The binder covers a mostly helical face of YafQ, a bacterial mRNA interferase. This surface runs from a loop near the start of the chain, across a short strand, and onto helices that mix hydrophobic side chains with charged ones.

Target sequence: MVEKGPRYKILWTSQYKKDVKRAKKRNYDMEELYAVISKLANDAPLEDKYRDHALGGNWSGHRELHIKPDWLLVYRKQDDVLILELVRTGTHSDLFDK

The starting design is an 86-residue minibinder: EELTLDELKEKLGGYEDVIEDGKAEFLRYRRKRGLTGPYTNNDIIVFSLAMIVNFMMVNDDSSLEEDQKMLDLFYQYARLKLAEEN

Predicted starting complex, target first:
Amino acid sequence: MVEKGPRYKILWTSQYKKDVKRAKKRNYDMEELYAVISKLANDAPLEDKYRDHALGGNWSGHRELHIKPDWLLVYRKQDDVLILELVRTGTHSDLFDK
Amino acid sequence: EELTLDELKEKLGGYEDVIEDGKAEFLRYRRKRGLTGPYTNNDIIVFSLAMIVNFMMVNDDSSLEEDQKMLDLFYQYARLKLAEEN
């Protein structure tokens, strides 16, 4: 058996980096985040509970899913170059409120 | 271009320990979800990569490029290390 690594290369933004530190301080279930990222990076099916969907407007080209009801992951897949970009994570308030 | 395990360990600066943590965390996640199907070393590697992405976030001073290089080294290390486990 030949090991190939993830189908998509994982990248992230500087803001995602800060978002993750906040999630860790809030004692979020980080294993669920790892599992979701693994599925995304391998192009594996997502369970319906994640309610994965495309975003519009200023977020056109991005997708959002719900790791928990108020824990979101915003990401972008670039199929032409096989890149999974982790853009933001956190509550609706963290990501969308000013 | 191709680095040995020892060269990779030196460059990883302690992150190589994540591969052992990653396997344990992967198996814990599977137990919590009642997952009983087969898995491969690749499943463990990808879960571990997702985990180290989030562990590297503690270093506020590193650039995204530096973080990406570290992830690539971790991937190389994880592949070699897991191949040894038979």
């Amino acid at each position: 058996m030949v090991e190939k690594g993830p189908r998509y290369k994982i990248l992230w933004t500087s803001q995602y980096k800060k978002d993750v530190k906040r999630a860790k301080k809030r004692n979020y279930d980080m294993e669920e985040l790892y599992a979701v990222i693994s599925k995304l990076a391998n192009d594996a099916p997502l369970e319906d509970k994640y309610r994965d969907h495309a975003l519009g407007g200023n977020w056109s080209g991005h997708r959002e899913l719900h790791i928990k009801p108020d824990w979101l992951l915003v990401y972008r897949k670039q199929d032409d170059v096989l890149i999974l970009e982790l853009v933001r994570t956190g509550t609706h308030s963290d990501l969308f409120d000013k | 271009e191709e680095l040995t395990l020892d060269e990779l360990k030196e460059k990883l600066g302690g992150y190589e320990d994540v591969i052992e943590d990653g396997k344990a965390e992967f198996l814990r996640y599977r137990r919590k979800r009642g997952l009983t199907g087969p898995y491969t070393n690749n499943d463990i590697i990808v879960f571990s990569l997702a985990m180290i992405v989030n562990f590297m976030m503690v270093n506020d001073d590193s650039s995204l490029e530096e973080d990406q290089k570290m992830l690539d080294l971790f991937y190389q290390y994880a592949r070699l290390k897991l191949a040894e486990e038979n």

All structures and binding effects here come from computation, and none has been measured in a laboratory. Each step makes one or two replacements in the incumbent, the best design so far, and is judged against it.

## Step 1: Val46→Gln

Per the model, Val46→Gln probably impairs recognition of the target. Val46, in the binder's third helix, rests against the target's Gly5, Pro6, Ser38 and Asn42. A longer, polar side chain may fit poorly there, but the variant cannot be placed reliably on the target, so that remains a guess. Valine stays.

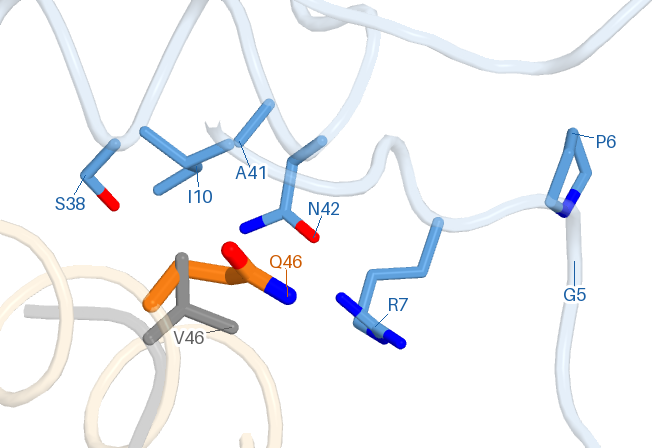
Val46→Gln near target Gly5, Pro6, Ser38 and Asn42, with the old side chain gray, the new one orange and target residues blue. Only one of the repeated predictions is pictured each time, with dashes for its possible hydrogen bonds; the text goes by what most predictions agree on, which may be fewer bonds.

## Step 2: Leu64→Glu

Leu64→Glu leaves predicted affinity about as it is. This fourth-helix position gives up packing against the target's Trp12 and hydrogen-bonds to its Ser14 instead. The polar contact may offset the lost hydrophobic one, and the incumbent stands.

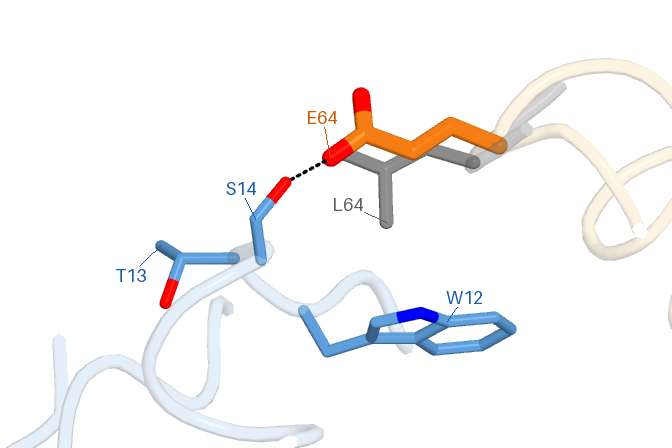
Leu64→Glu beside target Trp12, Thr13 and Ser14.

## Step 3: Lys32→Asn

The computed verdict on Lys32→Asn is affinity-neutral. From the second helix, lysine forms salt bridges with the target's Asp29 and Glu31, whereas the shorter, uncharged asparagine only grazes Glu31. Such bridges may be worth little when water competes for the charges. Lysine is retained.

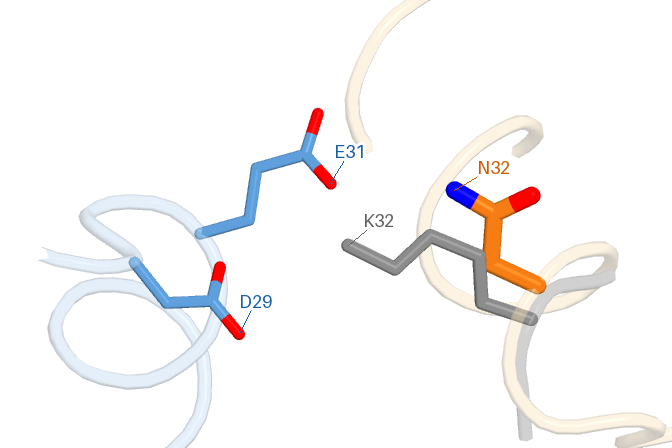
Lys32→Asn beside target Asp29 and Glu31.

## Step 4: Arg33→His and Ser62→Gln

Together, Arg33→His and Ser62→Gln probably enhance recognition in the model. Arg33, in the second helix, pairs with the target's Glu32 but also lies near its positive Lys49. Histidine hydrogen-bonds to Glu32 without that repulsion, and the binder's Lys32 gains a salt bridge to the same glutamate.

In the loop before the fourth helix, Gln62 keeps its backbone hydrogen bond to the target's Lys17 but loses serine's side-chain bond. Relief of repulsion is a plausible explanation, though neither replacement is tested alone. Both enter the incumbent.

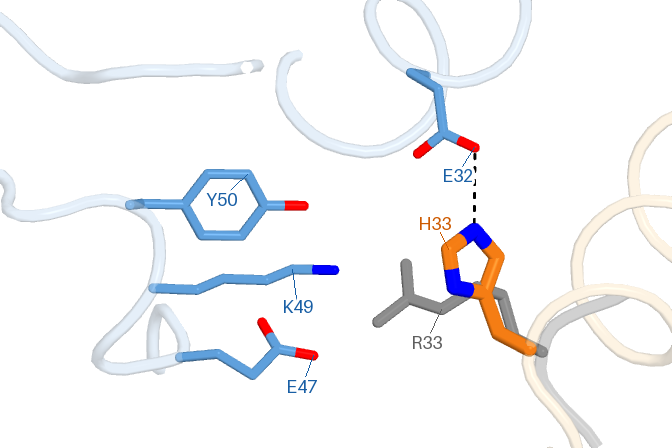
Arg33→His among target Glu32, Glu47, Lys49 and Tyr50.

## Step 5: Lys11→Glu and Gly22→Ala

Predicted affinity holds steady with Lys11→Glu and Gly22→Ala. These positions, in the binder's first and second helices, make no lasting target contact before or after. Alanine generally suits a helix better than glycine, but no benefit shows, and neither replacement is kept.

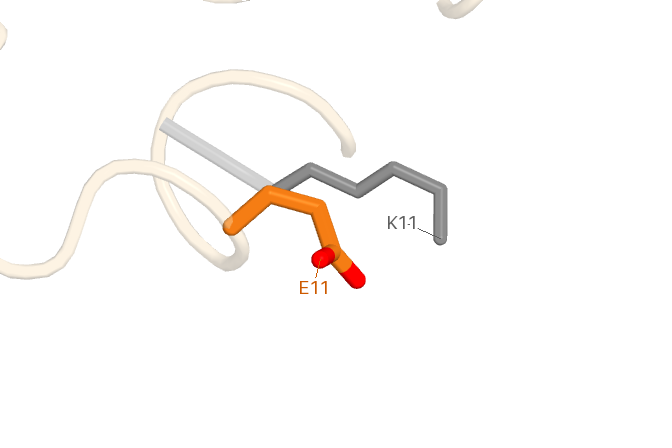
Lys11→Glu, with no target residue close enough to draw.

## Step 6: Asn41→Lys

Asn41→Lys is predicted to be strongly affinity-enhancing. In the incumbent, this third-helix asparagine has no stable contact with the target. Lysine hydrogen-bonds to the backbone of the target's Gly5 and lies against Pro6, probably because its greater length brings a hydrogen-bond donor within reach of that loop.

The whole binder also shifts. Its Glu25 leaves the like-charged Glu31 of the target to form a salt bridge with Lys24 and to hydrogen-bond and pack with Tyr34. The gain may therefore reflect the new pose as much as the local bond. This design becomes the incumbent.

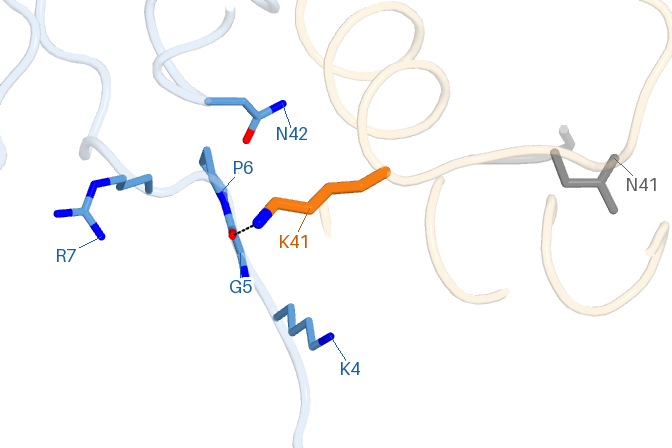
Asn41→Lys near target Gly5, Pro6 and Asn42, with the old binder laid onto the new pose.

## Step 7: Gln62→Ala

According to the model, Gln62→Ala probably leaves recognition intact. The loop's hydrogen bond to the target's Lys17 comes from the binder backbone, which alanine supplies equally well. The side chain seems dispensable, but with nothing gained, glutamine stays.

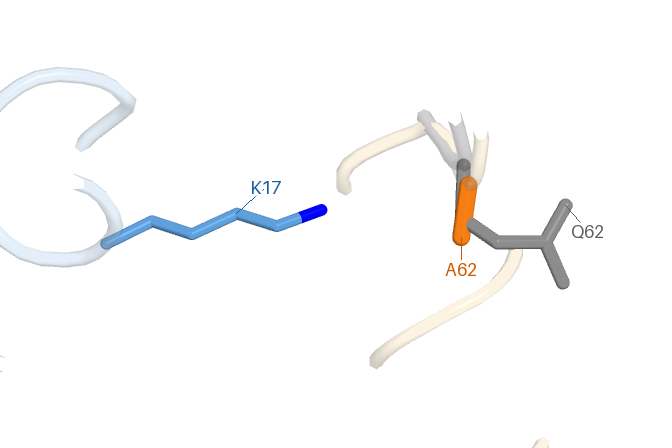
Gln62→Ala beside target Lys17.

## Step 8: Lys41→Glu and Met56→Trp

Combining Lys41→Glu with Met56→Trp sharply weakens predicted affinity. Glutamate's side chain cannot donate a hydrogen bond, and the contacts with the target's Gly5 and Pro6 disappear. Further along the third helix, methionine fits against the target's Trp12, Lys17 and Lys21, while the bulky, rigid tryptophan finds no steady partner.

The pose shifts, returning the binder's Glu25 to the unfavorable neighborhood of the target's Glu31. Either replacement, or both, could be responsible, and the pair is dropped.

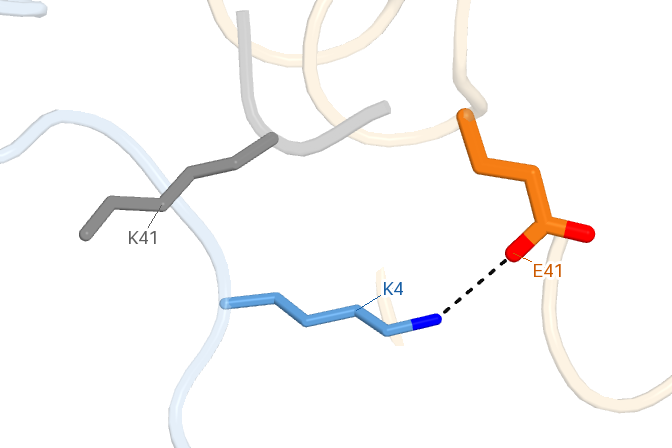
Lys41→Glu near target Lys4, with the old binder laid onto the new pose.

## Step 9: Glu2→Gln and Tyr75→Leu

Glu2→Gln with Tyr75→Leu comes out affinity-neutral in the calculation. Binder position 2 stays clear of the target either way. In the fourth helix, Tyr75 leans on the target's Gly5 and leucine on the adjacent Pro6, so an aromatic ring appears optional. The incumbent is unchanged.

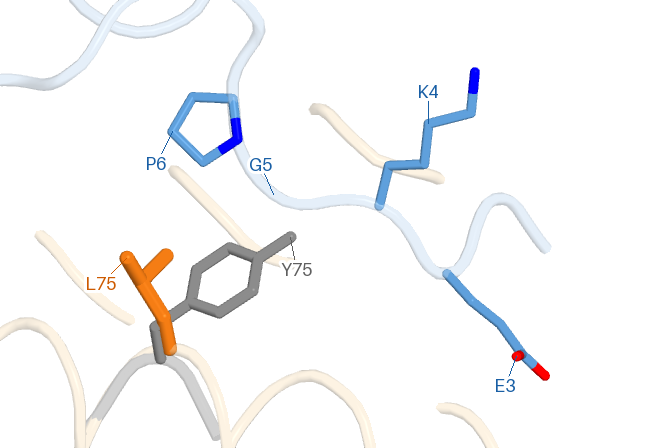
Tyr75→Leu beside target Glu3, Lys4, Gly5 and Pro6.

## Step 10: Glu25→Pro and Gln62→Asn

The model suggests that recognition survives Glu25→Pro and Gln62→Asn largely intact. Proline gives up the second helix's bonds to the target's Lys24 and Tyr34, only brushing Glu31 and Tyr34. Asn62 preserves the backbone bond to the target's Lys17. Proline also tends to disrupt helices, so the contacts do not explain the lack of a penalty. Neither is adopted.

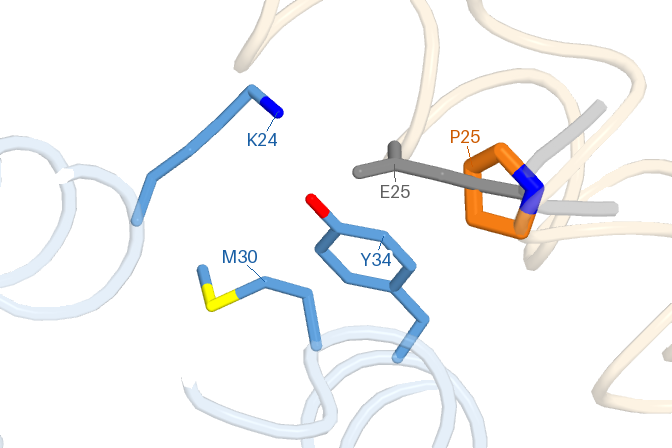
Glu25→Pro near target Lys24, Met30 and Tyr34.

## Step 11: Asn42→Leu and Asp60→Tyr

Asn42→Leu plus Asp60→Tyr leaves expected affinity much the same. The binder's Asn42, in the third helix, hydrogen-bonds to the target's Ser38 and Asn42, and leucine packs against them instead. In the binder's loop, tyrosine replaces a salt bridge to the target's Lys21 with a glancing touch. New packing may balance the lost polar contacts, and the incumbent stays.

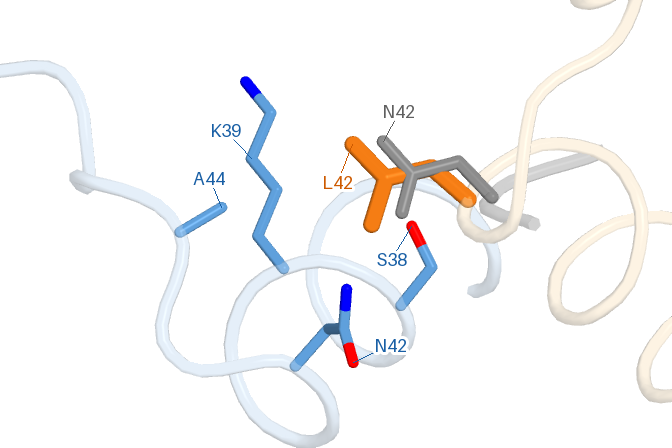
Binder Asn42→Leu near target Ser38, Lys39, Asn42 and Ala44.

## Step 12: Leu8→Ala

The prediction for Leu8→Ala is affinity-neutral. Neither side chain engages the target from this spot in the first helix, which probably explains the result, though it says little about the binder's own stability. Leucine remains.

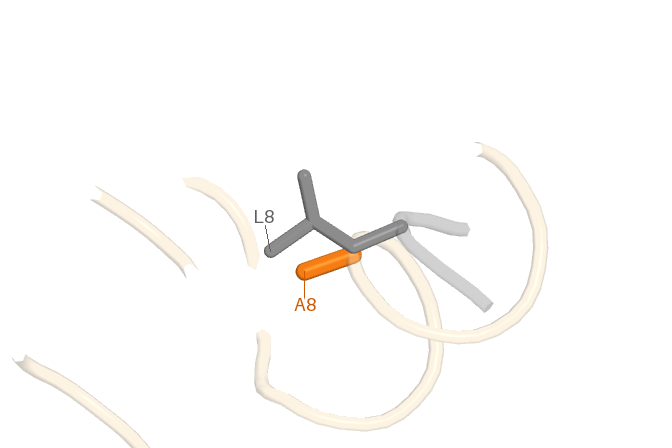
Leu8→Ala, with no target residue near enough to show.

## Step 13: Met57→Gly and Gln62→Ala

Per the model, Met57→Gly and Gln62→Ala probably preserve recognition. Methionine, late in the third helix, lies along the target's Lys21, Lys24 and Lys25, and glycine loses that packing. Ala62 again keeps the backbone bond to the target's Lys17. The binder's Val53 now reaches Lys24 on the target, perhaps compensating. The pair is set aside.

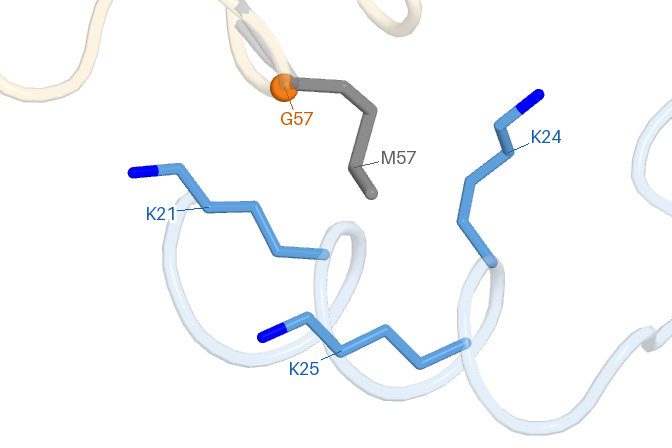
Met57→Gly beside target Lys21, Lys24 and Lys25.

## Step 14: Ile52→Leu

Ile52→Leu makes no real difference to modelled affinity. Both isomers offer the target's Trp12 a similar hydrophobic surface from the third helix. The binder's Glu25 loses touch with the target's Tyr34 at no apparent cost. Isoleucine is kept.

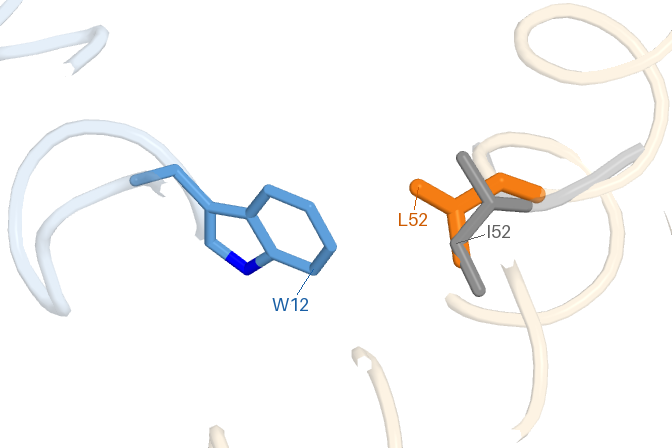
Ile52→Leu against target Trp12.

## Step 15: Lys41→Gln

Lys41→Gln is computed to be affinity-neutral. Glutamine keeps the hydrogen bond to the target's Gly5 backbone and trades packing on Pro6 for a bond to the target's Asn42. Positive charge thus seems unnecessary. Lysine and glutamine share a donor on a long side chain, whereas asparagine is shorter and glutamate has no donor. Lysine stays in the incumbent.

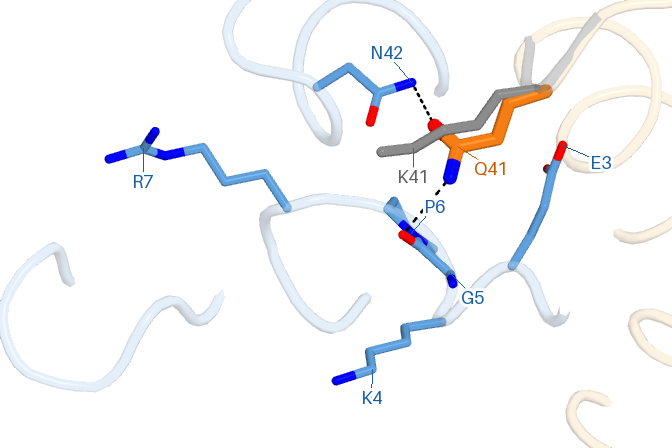
Lys41→Gln near target Gly5, Pro6 and Asn42.

## Step 16: Asn42→Phe and Leu64→Phe

With Asn42→Phe and Leu64→Phe, the model expects recognition to stay about level. Phe42 bonds to the target's Ser38 through its backbone and packs against the target's Lys39, Asn42 and Ala44. Binder position 64 moves from the target's Thr13 and Ser14 to its Leu11 and Trp12. The binder's Lys41 loses its bond to the target's Gly5, a loss the aromatic packing may offset. Neither replacement is carried forward.

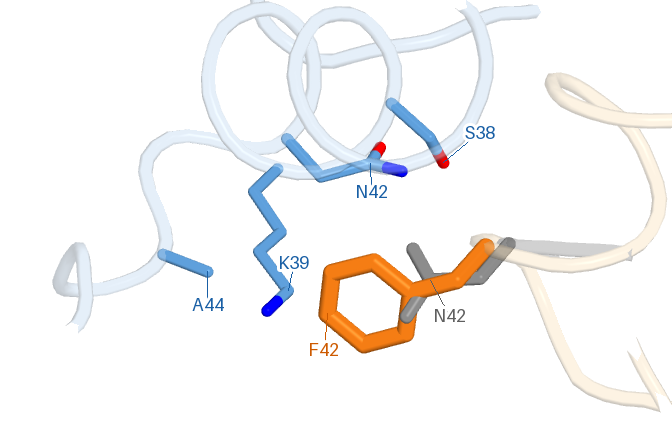
Binder Asn42→Phe among target Ser38, Lys39, Asn42 and Ala44.

## Step 17: Glu25→Ala

Glu25→Ala leaves predicted affinity essentially unchanged. Alanine forfeits glutamate's contacts with the target's Lys24 and Tyr34 and settles against Glu31. Alongside the proline variant, this suggests that those contacts accompany the shifted pose without being essential to it. The incumbent holds.

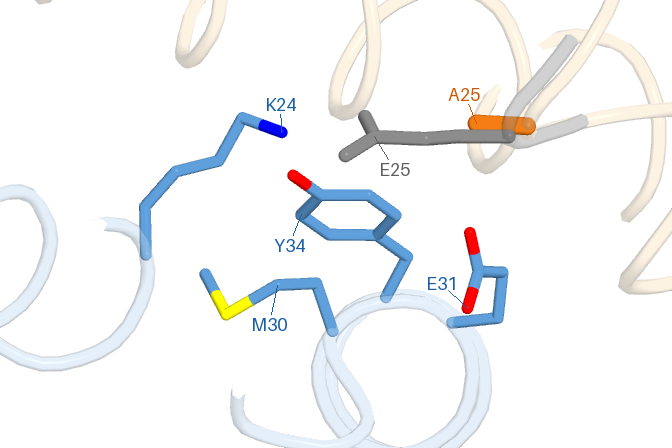
Glu25→Ala near target Lys24, Met30, Glu31 and Tyr34.

## What this target wants

The best design is the one from step 6, carrying Arg33→His, Asn41→Lys and Ser62→Gln. It is predicted to bind far better than the start, with a confidently modelled interface.

Final sequence: EELTLDELKEKLGGYEDVIEDGKAEFLRYRRKHGLTGPYTKNDIIVFSLAMIVNFMMVNDDQSLEEDQKMLDLFYQYARLKLAEEN

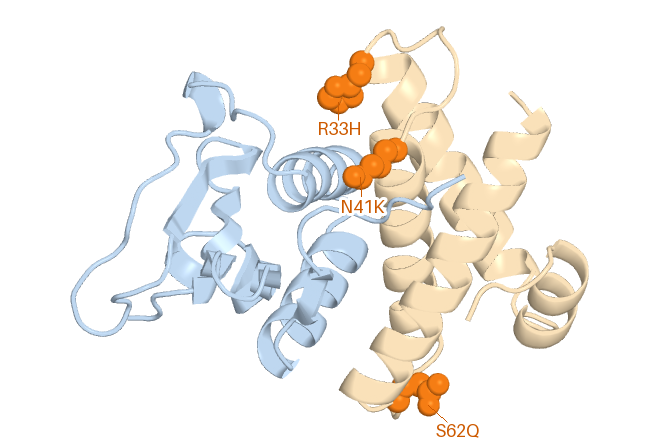
The final complex, with the target pale blue, the binder pale orange and side chains that differ from the start as orange spheres.

The predictions favor a long hydrogen-bond donor, lysine or glutamine, at binder position 41, facing the backbone of the target's Gly5. They also favor His33 by the target's Glu32, although it was introduced only together with Gln62.

The modelled core is hydrophobic. The binder's Val46, Leu49, Ala50 and Val53 cover the target's Tyr34, while Ile52, Met56 and Leu71 meet its Trp12. Most of these go untested, so the case for keeping them nonpolar is mainly structural. Around them, binder positions 25, 32, 42, 57, 60, 62, 64 and 75 tolerate the replacements tried, with position 62 working through its backbone.

The predictions argue against glutamine at position 46, at least in the starting pose, and against combining Glu41 with Trp56. They lean toward designs that keep like charges apart, maintain nonpolar cover over the target's Trp12 and Tyr34, and reach its Gly5 loop with a donor.